How can a small protein cover an oily patch without stranding the polar groups around it? That is the problem posed by this site on a DUF7674 domain-containing protein from Bacteroidota. Its mostly helical surface mixes phenylalanine, isoleucines and leucines with serines, asparagines and charged side chains, which need new partners if their water is displaced.

The target's sequence is: MDELNKIDYFISQSLVNLLFNMVPECRCVFKFENNFPGEVYLFMNEFASFLSGEIEKSPTSDIVNNSFAFINKIGESSNLEVINILKIGVLEILYTSKNIDRKLVSDALSEKLQKYFLDFSRSYY

The starting minibinder, 64 residues long, is: MSEEERREEIERKVEEYMEAREVARGLSEEERKDFLKLVLAANLTGLESDEDREALLRLIEERQ

Here is the predicted structure of the unmutated complex.
């Protein structure tokens, strides 16, 4: 078995588990459980869509606060794959969401992640 | 949940962490620490009490 494939499996499994432990409310919106880790980007896109809806509905809710706590926690990683999953899987979706205020999102992010988030202005209006 | 079910869950998480540690042997020290920090965080947040979290950490430390 390729060691790198096993590491990617543990990363994906840990990200999914950590999300469900920190933001249990988002579990009900996923069509797939337990079959994951091979589709971690899709999983994170669905989480980002869930979060976008919660921000629009109730931006100061515990769900929103815990979602950003999760995002900021995994954003502390020095692993490039984790950071890419976060940037492409979550931050890009939030940046392009028509229903939420980009300033609200930016203000909830750590300084490191704010930079990645706002860099999307080079590709989007 | 019974005490037996809680102990089994803790032991399963310990075994999962030990497998992750073995898989990470080829990584640099910095990469390994970052990776295992993520695995551990996922396991700890899945436990309901500080007592269970402390038990997990003790078992992991004992197996080092």

All structures and outcomes here come from a structural model, so they are plausible predictions that no experiment has checked. Each mutant is built on, and compared with, the best design so far, called the incumbent.

## K37R/A42S

What do K37R/A42S, both in the binder's second helix, do? The pair is predicted to be beneficial, and the mutant becomes the incumbent. Lys37 only grazes the target's Glu76, whereas Arg37 lies against it and forms a salt bridge. Ser42 keeps alanine's contact with target Ser14 and its backbone hydrogen bond to Asn21. Arginine's longer reach may explain the gain, though the substitutions are not tested separately.

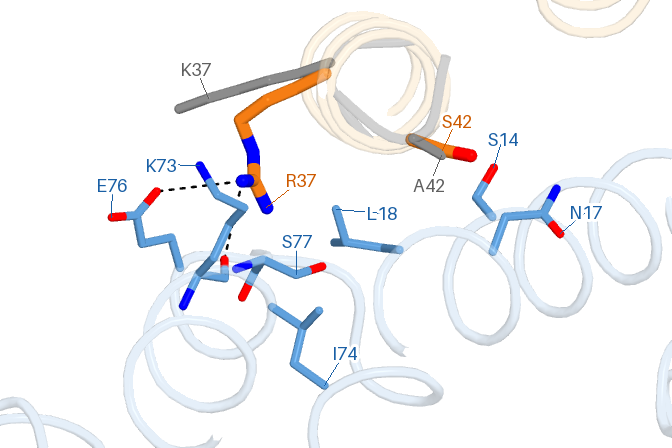
A42S and K37R, with old side chains in gray, new ones in orange, and target residues including Ser14, Asn17 and Glu76 in blue. The close-ups each come from a single predicted structure, whose polar contacts are dashed; only those that persist from model to model count as bonds in the text.

## E19M/L38A

How does E19M/L38A fare? By the model, it is far less likely to bind. In the incumbent, Glu19 of the first helix rests on target Phe10, and Leu38 of the second meets target Ser14. The mutant cannot be placed reliably, perhaps because alanine leaves a hollow where leucine sat.

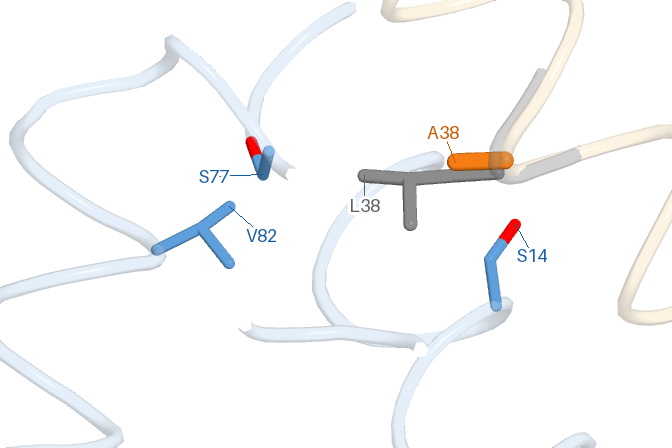
L38A laid onto the earlier design's pose, near target Ser14, Ser77 and Val82.

## V23L/R37Q

What happens with V23L/R37Q? The prediction is strongly deleterious. Val23, in the first helix, touches target Lys6, Ile7 and Phe10; leucine trades Ile7 for Glu3, while binder Glu16 gains contact with Phe10. Gln37 loses the salt bridge to target Glu76 and finds no steady partner. Poorer hydrophobic fit and the lost charge could both contribute.

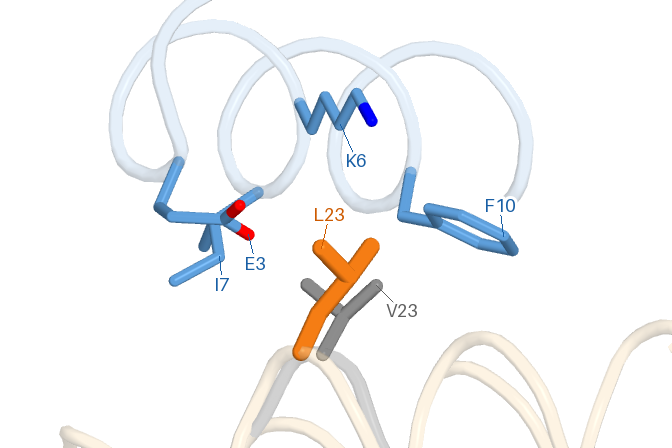
V23L beside target Glu3, Lys6, Ile7 and Phe10.

## N43E/E48D

Does N43E/E48D change the picture? This mutant is more likely to bind, by the model, and both substitutions are carried forward. Neither position 43 in the second helix nor position 48 in a loop touches the target steadily, before or after, so the contacts do not explain the gain.

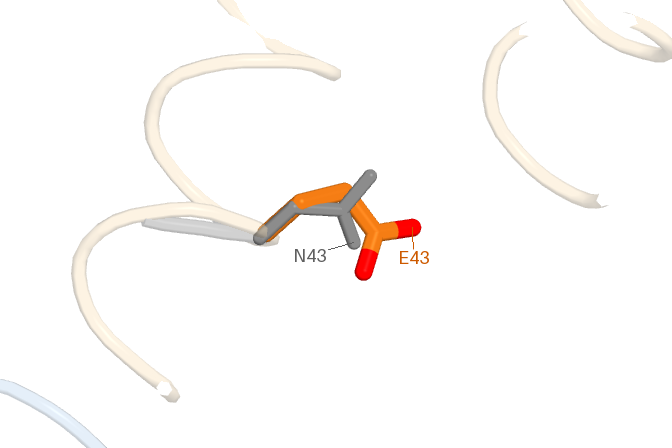
N43E, with no target residue close enough to draw.

## E16L/D34N/V39S

What comes of E16L/D34N/V39S? It is predicted to be highly deleterious, with no dependable bound arrangement. Binder Glu16 and Val39 only brush the target, but Asp34, in the second helix, hydrogen bonds to target Ser77 and the backbone of Ser78 and Asn79. A carboxylate suits such a loop of hydrogen-bond donors, and neutral asparagine may hold it less well.

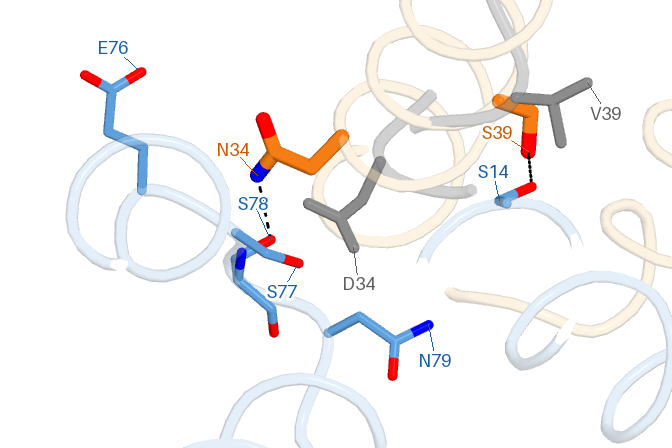
D34N and V39S with target Ser14 and the stretch from Glu76 to Asn79.

## E16G/E19S/L38P

Where does E16G/E19S/L38P leave the design? Binding becomes much less likely in the model, which finds no convincing placement. The incumbent's Leu38 nestles against target Ile11, Ser14 and Leu15, and its Glu19 against Phe10. Besides changing those side chains, the mutant puts glycine and proline into helices, which probably destabilizes them.

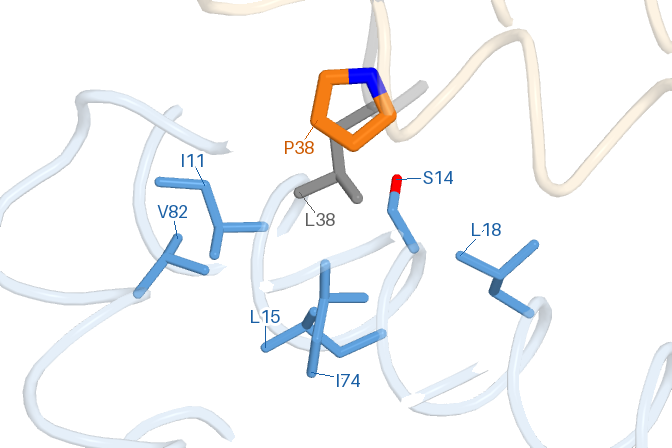
L38P laid onto the earlier design's pose, among target residues including Ile11, Ser14 and Leu15.

## V23T/F35Y/G46S

How does the binder respond to V23T/F35Y/G46S? The set is predicted to be very deleterious, and the binder's position becomes uncertain. Each substitution adds a hydroxyl. Phe35, in the second helix, sits against target Ile7, Phe10 and Ile11, and Val23 against Lys6 and Ile7, so burying polar groups there may be costly. Binder Gly46 only skims target Asn21.

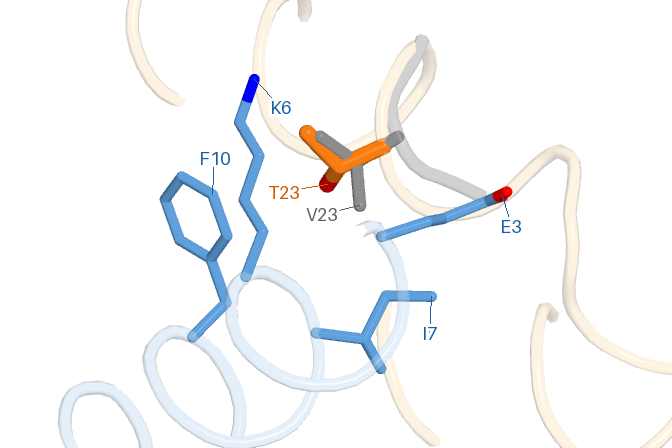
V23T with target Glu3, Lys6, Ile7 and Phe10.

## V23A/L27M

What about V23A/L27M? It is predicted to be neutral, so the incumbent stays. Ala23 keeps target Lys6 but lets go of Ile7, which Met27 still touches from the binder's loop, as leucine did. The salt bridge from binder Arg37 to target Glu76 also disappears, suggesting that it is not essential.

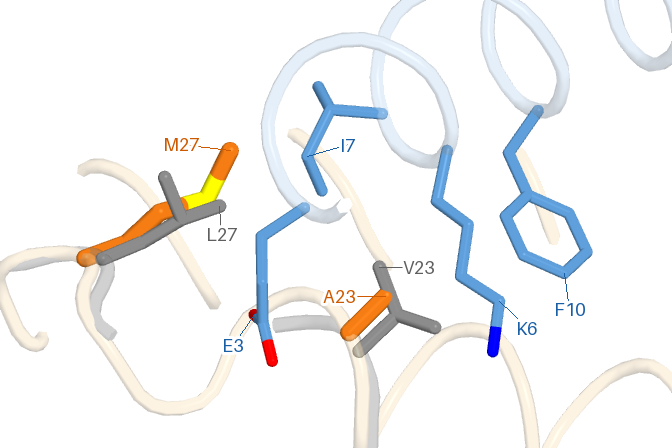
V23A and L27M near target Glu3, Lys6, Ile7 and Phe10.

## E30D/R37A/A41L

Which way does E30D/R37A/A41L, all in the second helix, move things? The model makes this mutant less likely to bind. Leu41 reaches target Leu18 and Lys73, which alanine hardly meets. However, Ala37 gives up target Glu76, and Asp30 loses a faint touch on Ser78. The added packing either fails to offset those losses or is itself unhelpful.

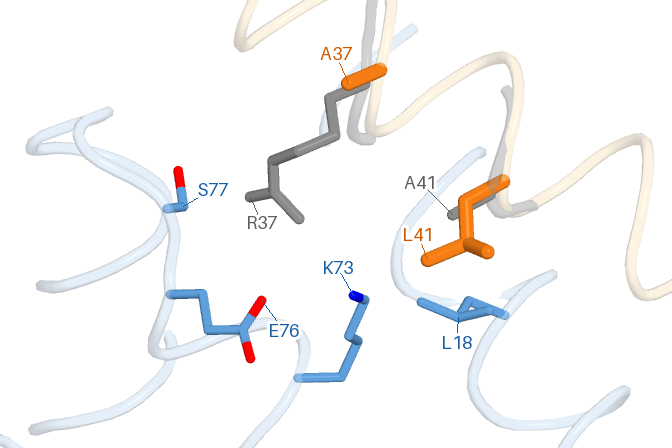
A41L and R37A with target Leu18, Lys73, Glu76 and Ser77.

## A20V/E30D

What is the effect of A20V/E30D? It is predicted to be severely deleterious. Val20, in the first helix, touches target Phe10 as alanine does, but neighbouring Glu19 loses that ring, and Asp30 slips from target Ser78. One reading is that branched valine crowds a spot where the helix must approach closely.

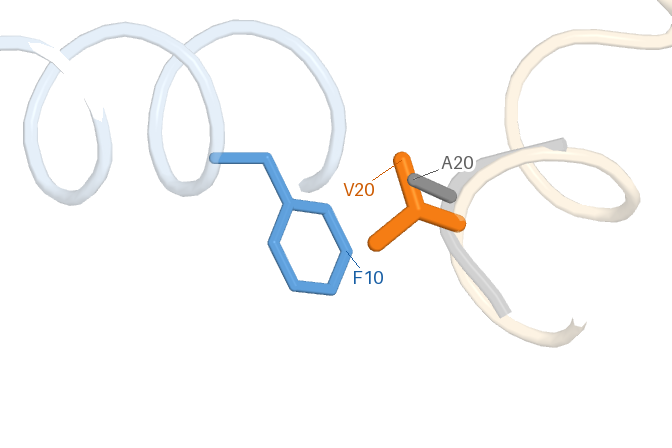
A20V next to target Phe10.

## E19Q/A20K/D34E

How does E19Q/A20K/D34E compare? By the model, it is much less likely to bind. Binder positions 19 and 20 leave target Phe10, Val23 loses Lys6 and Ile7, and Phe35 loses Ile7. Glu34 still hydrogen bonds to target Ser77, but exchanges the backbone bonds for contact with Asn79 and Val82. Binder Ala41 gains target Leu18, and Ser42 a hydrogen bond to Asn21, so the longer side chains may be tilting the binder.

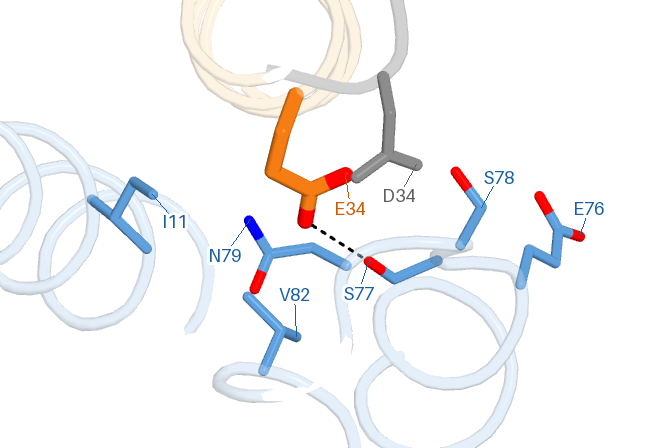
D34E among target residues including Ser77, Ser78, Asn79 and Val82.

## A20E/E30R

What follows from A20E/E30R? The predicted effect is strongly deleterious, and no reliable complex emerges. Binder Glu30 has only a glancing contact with target Ser78, while Ala20 sits against Phe10. A larger, charged side chain pressed against that ring seems the likelier problem.

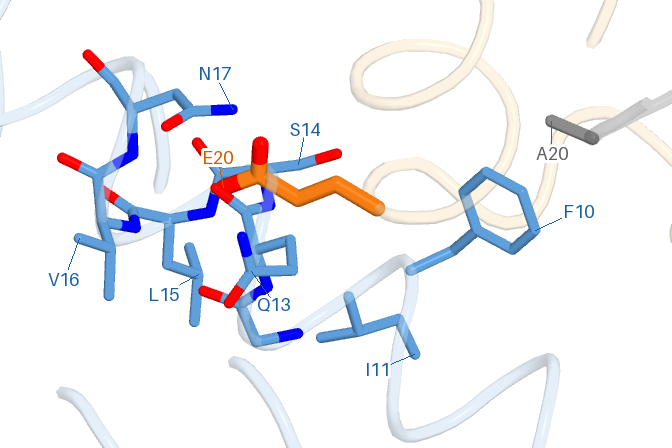
A20E laid onto the earlier design's pose, with target residues Phe10 through Asn17.

## A20I/L38I

And A20I/L38I? This mutant is far less likely to bind, according to the model. Ile20 still meets target Phe10, but binder Glu19 loses that ring and Val23 loses target Ile7. Ile38 touches target Val82 in place of Ile11, Ser14 and Leu15. Both substitutions stay hydrophobic, which points to shape as the difficulty.

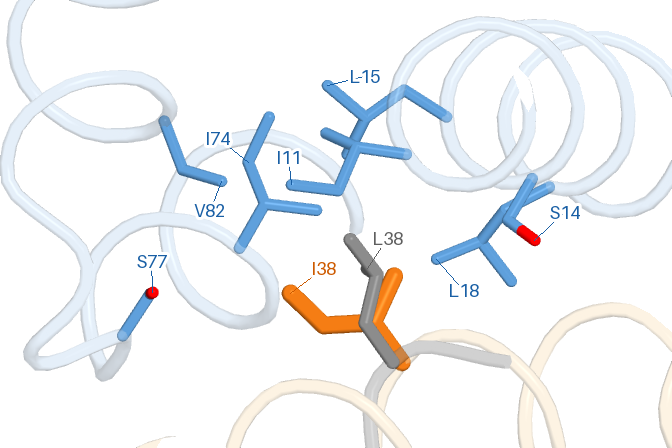
L38I with target residues including Ile11, Ser14, Leu15 and Val82.

## E30D/R37M/S42R

What does E30D/R37M/S42R bring? It is predicted to be highly deleterious, leaving the binding geometry unresolved. Methionine cannot reproduce Arg37's salt bridge to target Glu76, and arginine may be too bulky where Ser42 lies close to target Ser14 and Asn21. Binder Glu30 has little contact to lose.

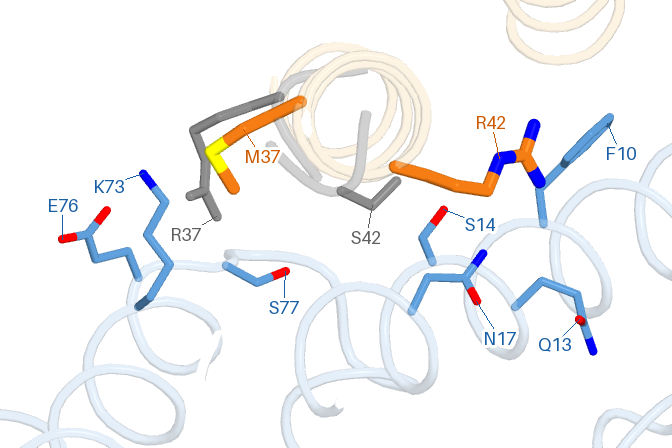
S42R and R37M near target residues including Ser14, Asn17 and Glu76.

## E19I/T45L

How does E19I/T45L turn out? Modelled binding is far less likely, with no trustworthy placement. Thr45, in the second helix, touches target Leu18 and hydrogen bonds to Asn21, a bond that leucine's side chain cannot make. Branched Ile19 may also fit target Phe10 less well than flexible glutamate.

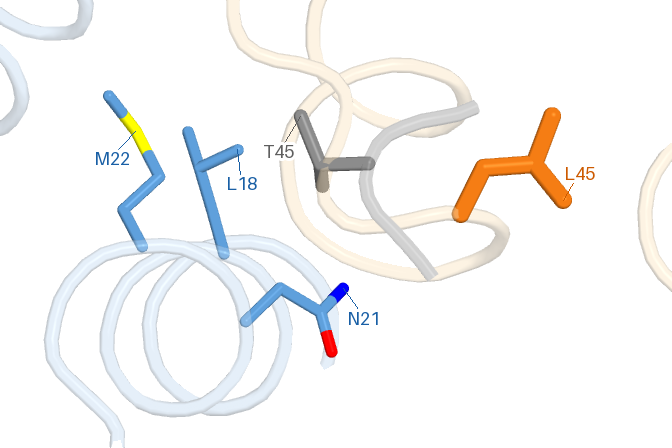
T45L laid onto the earlier design's pose, beside target Leu18, Asn21 and Met22.

## L27M/E30R/L38T

What does the model make of L27M/E30R/L38T? It predicts a very deleterious change and cannot settle on a complex. L27M also appears in the neutral mutant, and binder Glu30 is peripheral. Suspicion therefore falls on Thr38, shorter and more polar than the leucine that meets target Ile11, Ser14 and Leu15.

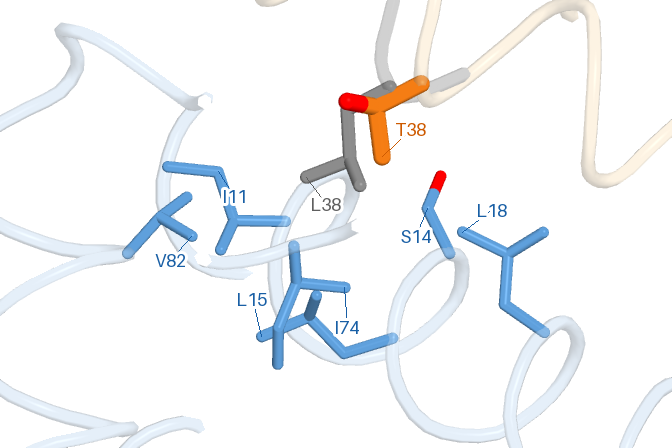
L38T among target residues including Ile11, Ser14 and Leu15.

## V39L/A41Y

Does V39L/A41Y make a difference? It is predicted to be deleterious. Leu39, like valine, scarcely reaches target Ser14. Tyr41 settles against target Leu18 and Lys73, and binder Ser42 gains Leu18 too. These added contacts do not explain the decline, although it echoes the mutant with leucine at 41.

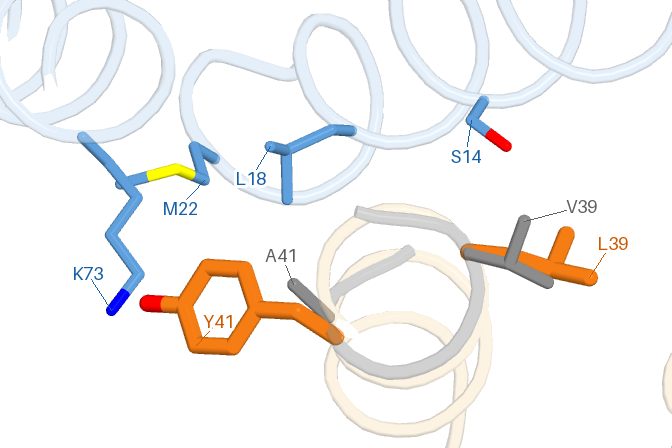
A41Y and V39L with target Ser14, Leu18, Met22 and Lys73.

## E16F/E43Q/T45S

What happens with E16F/E43Q/T45S? The combination is predicted to be beneficial and becomes the incumbent. Where Glu16 only brushes target Phe10, Phe16 lies against both Phe10 and Gln13. Gln43 lightly touches target Asn17, and Ser45 keeps the hydrogen bond to Asn21 while releasing Leu18.

Binder Ser42 exchanges its backbone bond to Asn21 for hydrogen bonds with target Asn17 and the backbone of Ser14, and Arg37 loses its salt bridge. Aromatic packing and the rearranged polar network may both help, but their shares cannot be separated.

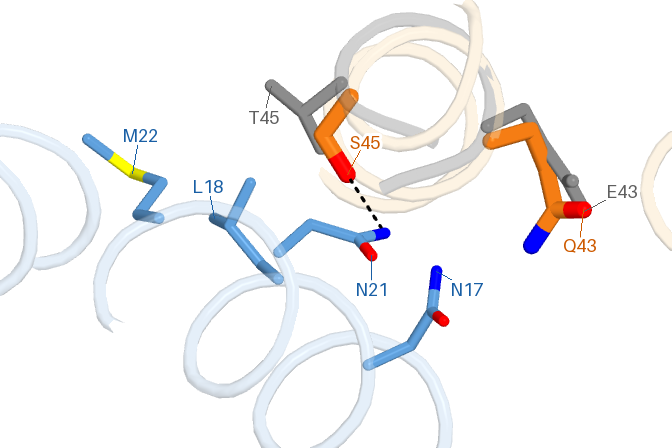
T45S and E43Q near target Asn17, Leu18, Asn21 and Met22.

## What this target wants

The best design carries E16F/K37R/A42S/N43Q/T45S/E48D and is, by the model, far more likely to bind than the start, with a confidently predicted interface.

Its sequence is: MSEEERREEIERKVEFYMEAREVARGLSEEERKDFLRLVLASQLSGLDSDEDREALLRLIEERQ

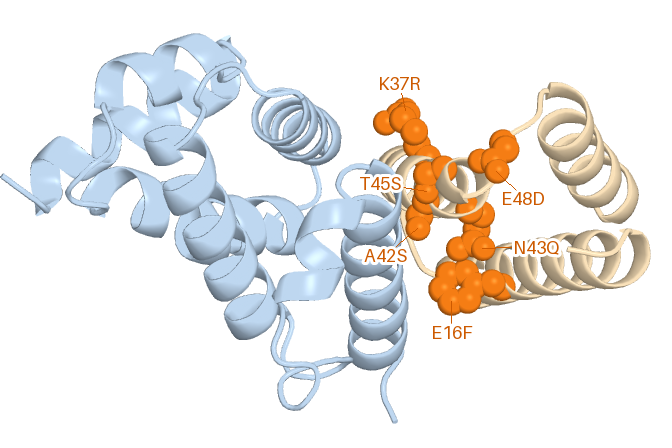
The final complex, with the target in pale blue, the binder in pale orange, and side chains that differ from the start as orange spheres.

The predictions favor a closely fitted hydrophobic cover for the target's Ile7, Phe10, Ile11 and Leu15. The binder's Phe35 and Leu38 form its centre, with Val23 and Leu27 at an edge that tolerates alanine and methionine together. Around target Phe10, they favor an aromatic side chain at binder position 16, glutamate at 19 and a small alanine at 20.

For the polar parts of the site, they favor short hydrogen-bonding side chains on the binder: Asp34 for the target loop from Ser77 to Asn79, Ser42 for target Ser14 and Asn17, and a hydroxyl at 45 for target Asn21. Arginine is favored at binder position 37, although its salt bridge comes and goes.

The predictions disfavor enlarging binder positions 20 or 41, replacing Glu19, Asp34 or Leu38, adding hydroxyls to the hydrophobic cover, and putting bulky side chains at 42 or 45. Because every mutant combines substitutions, these preferences are inferences, best supported at positions 20 and 38, where several different replacements each accompany a large predicted loss.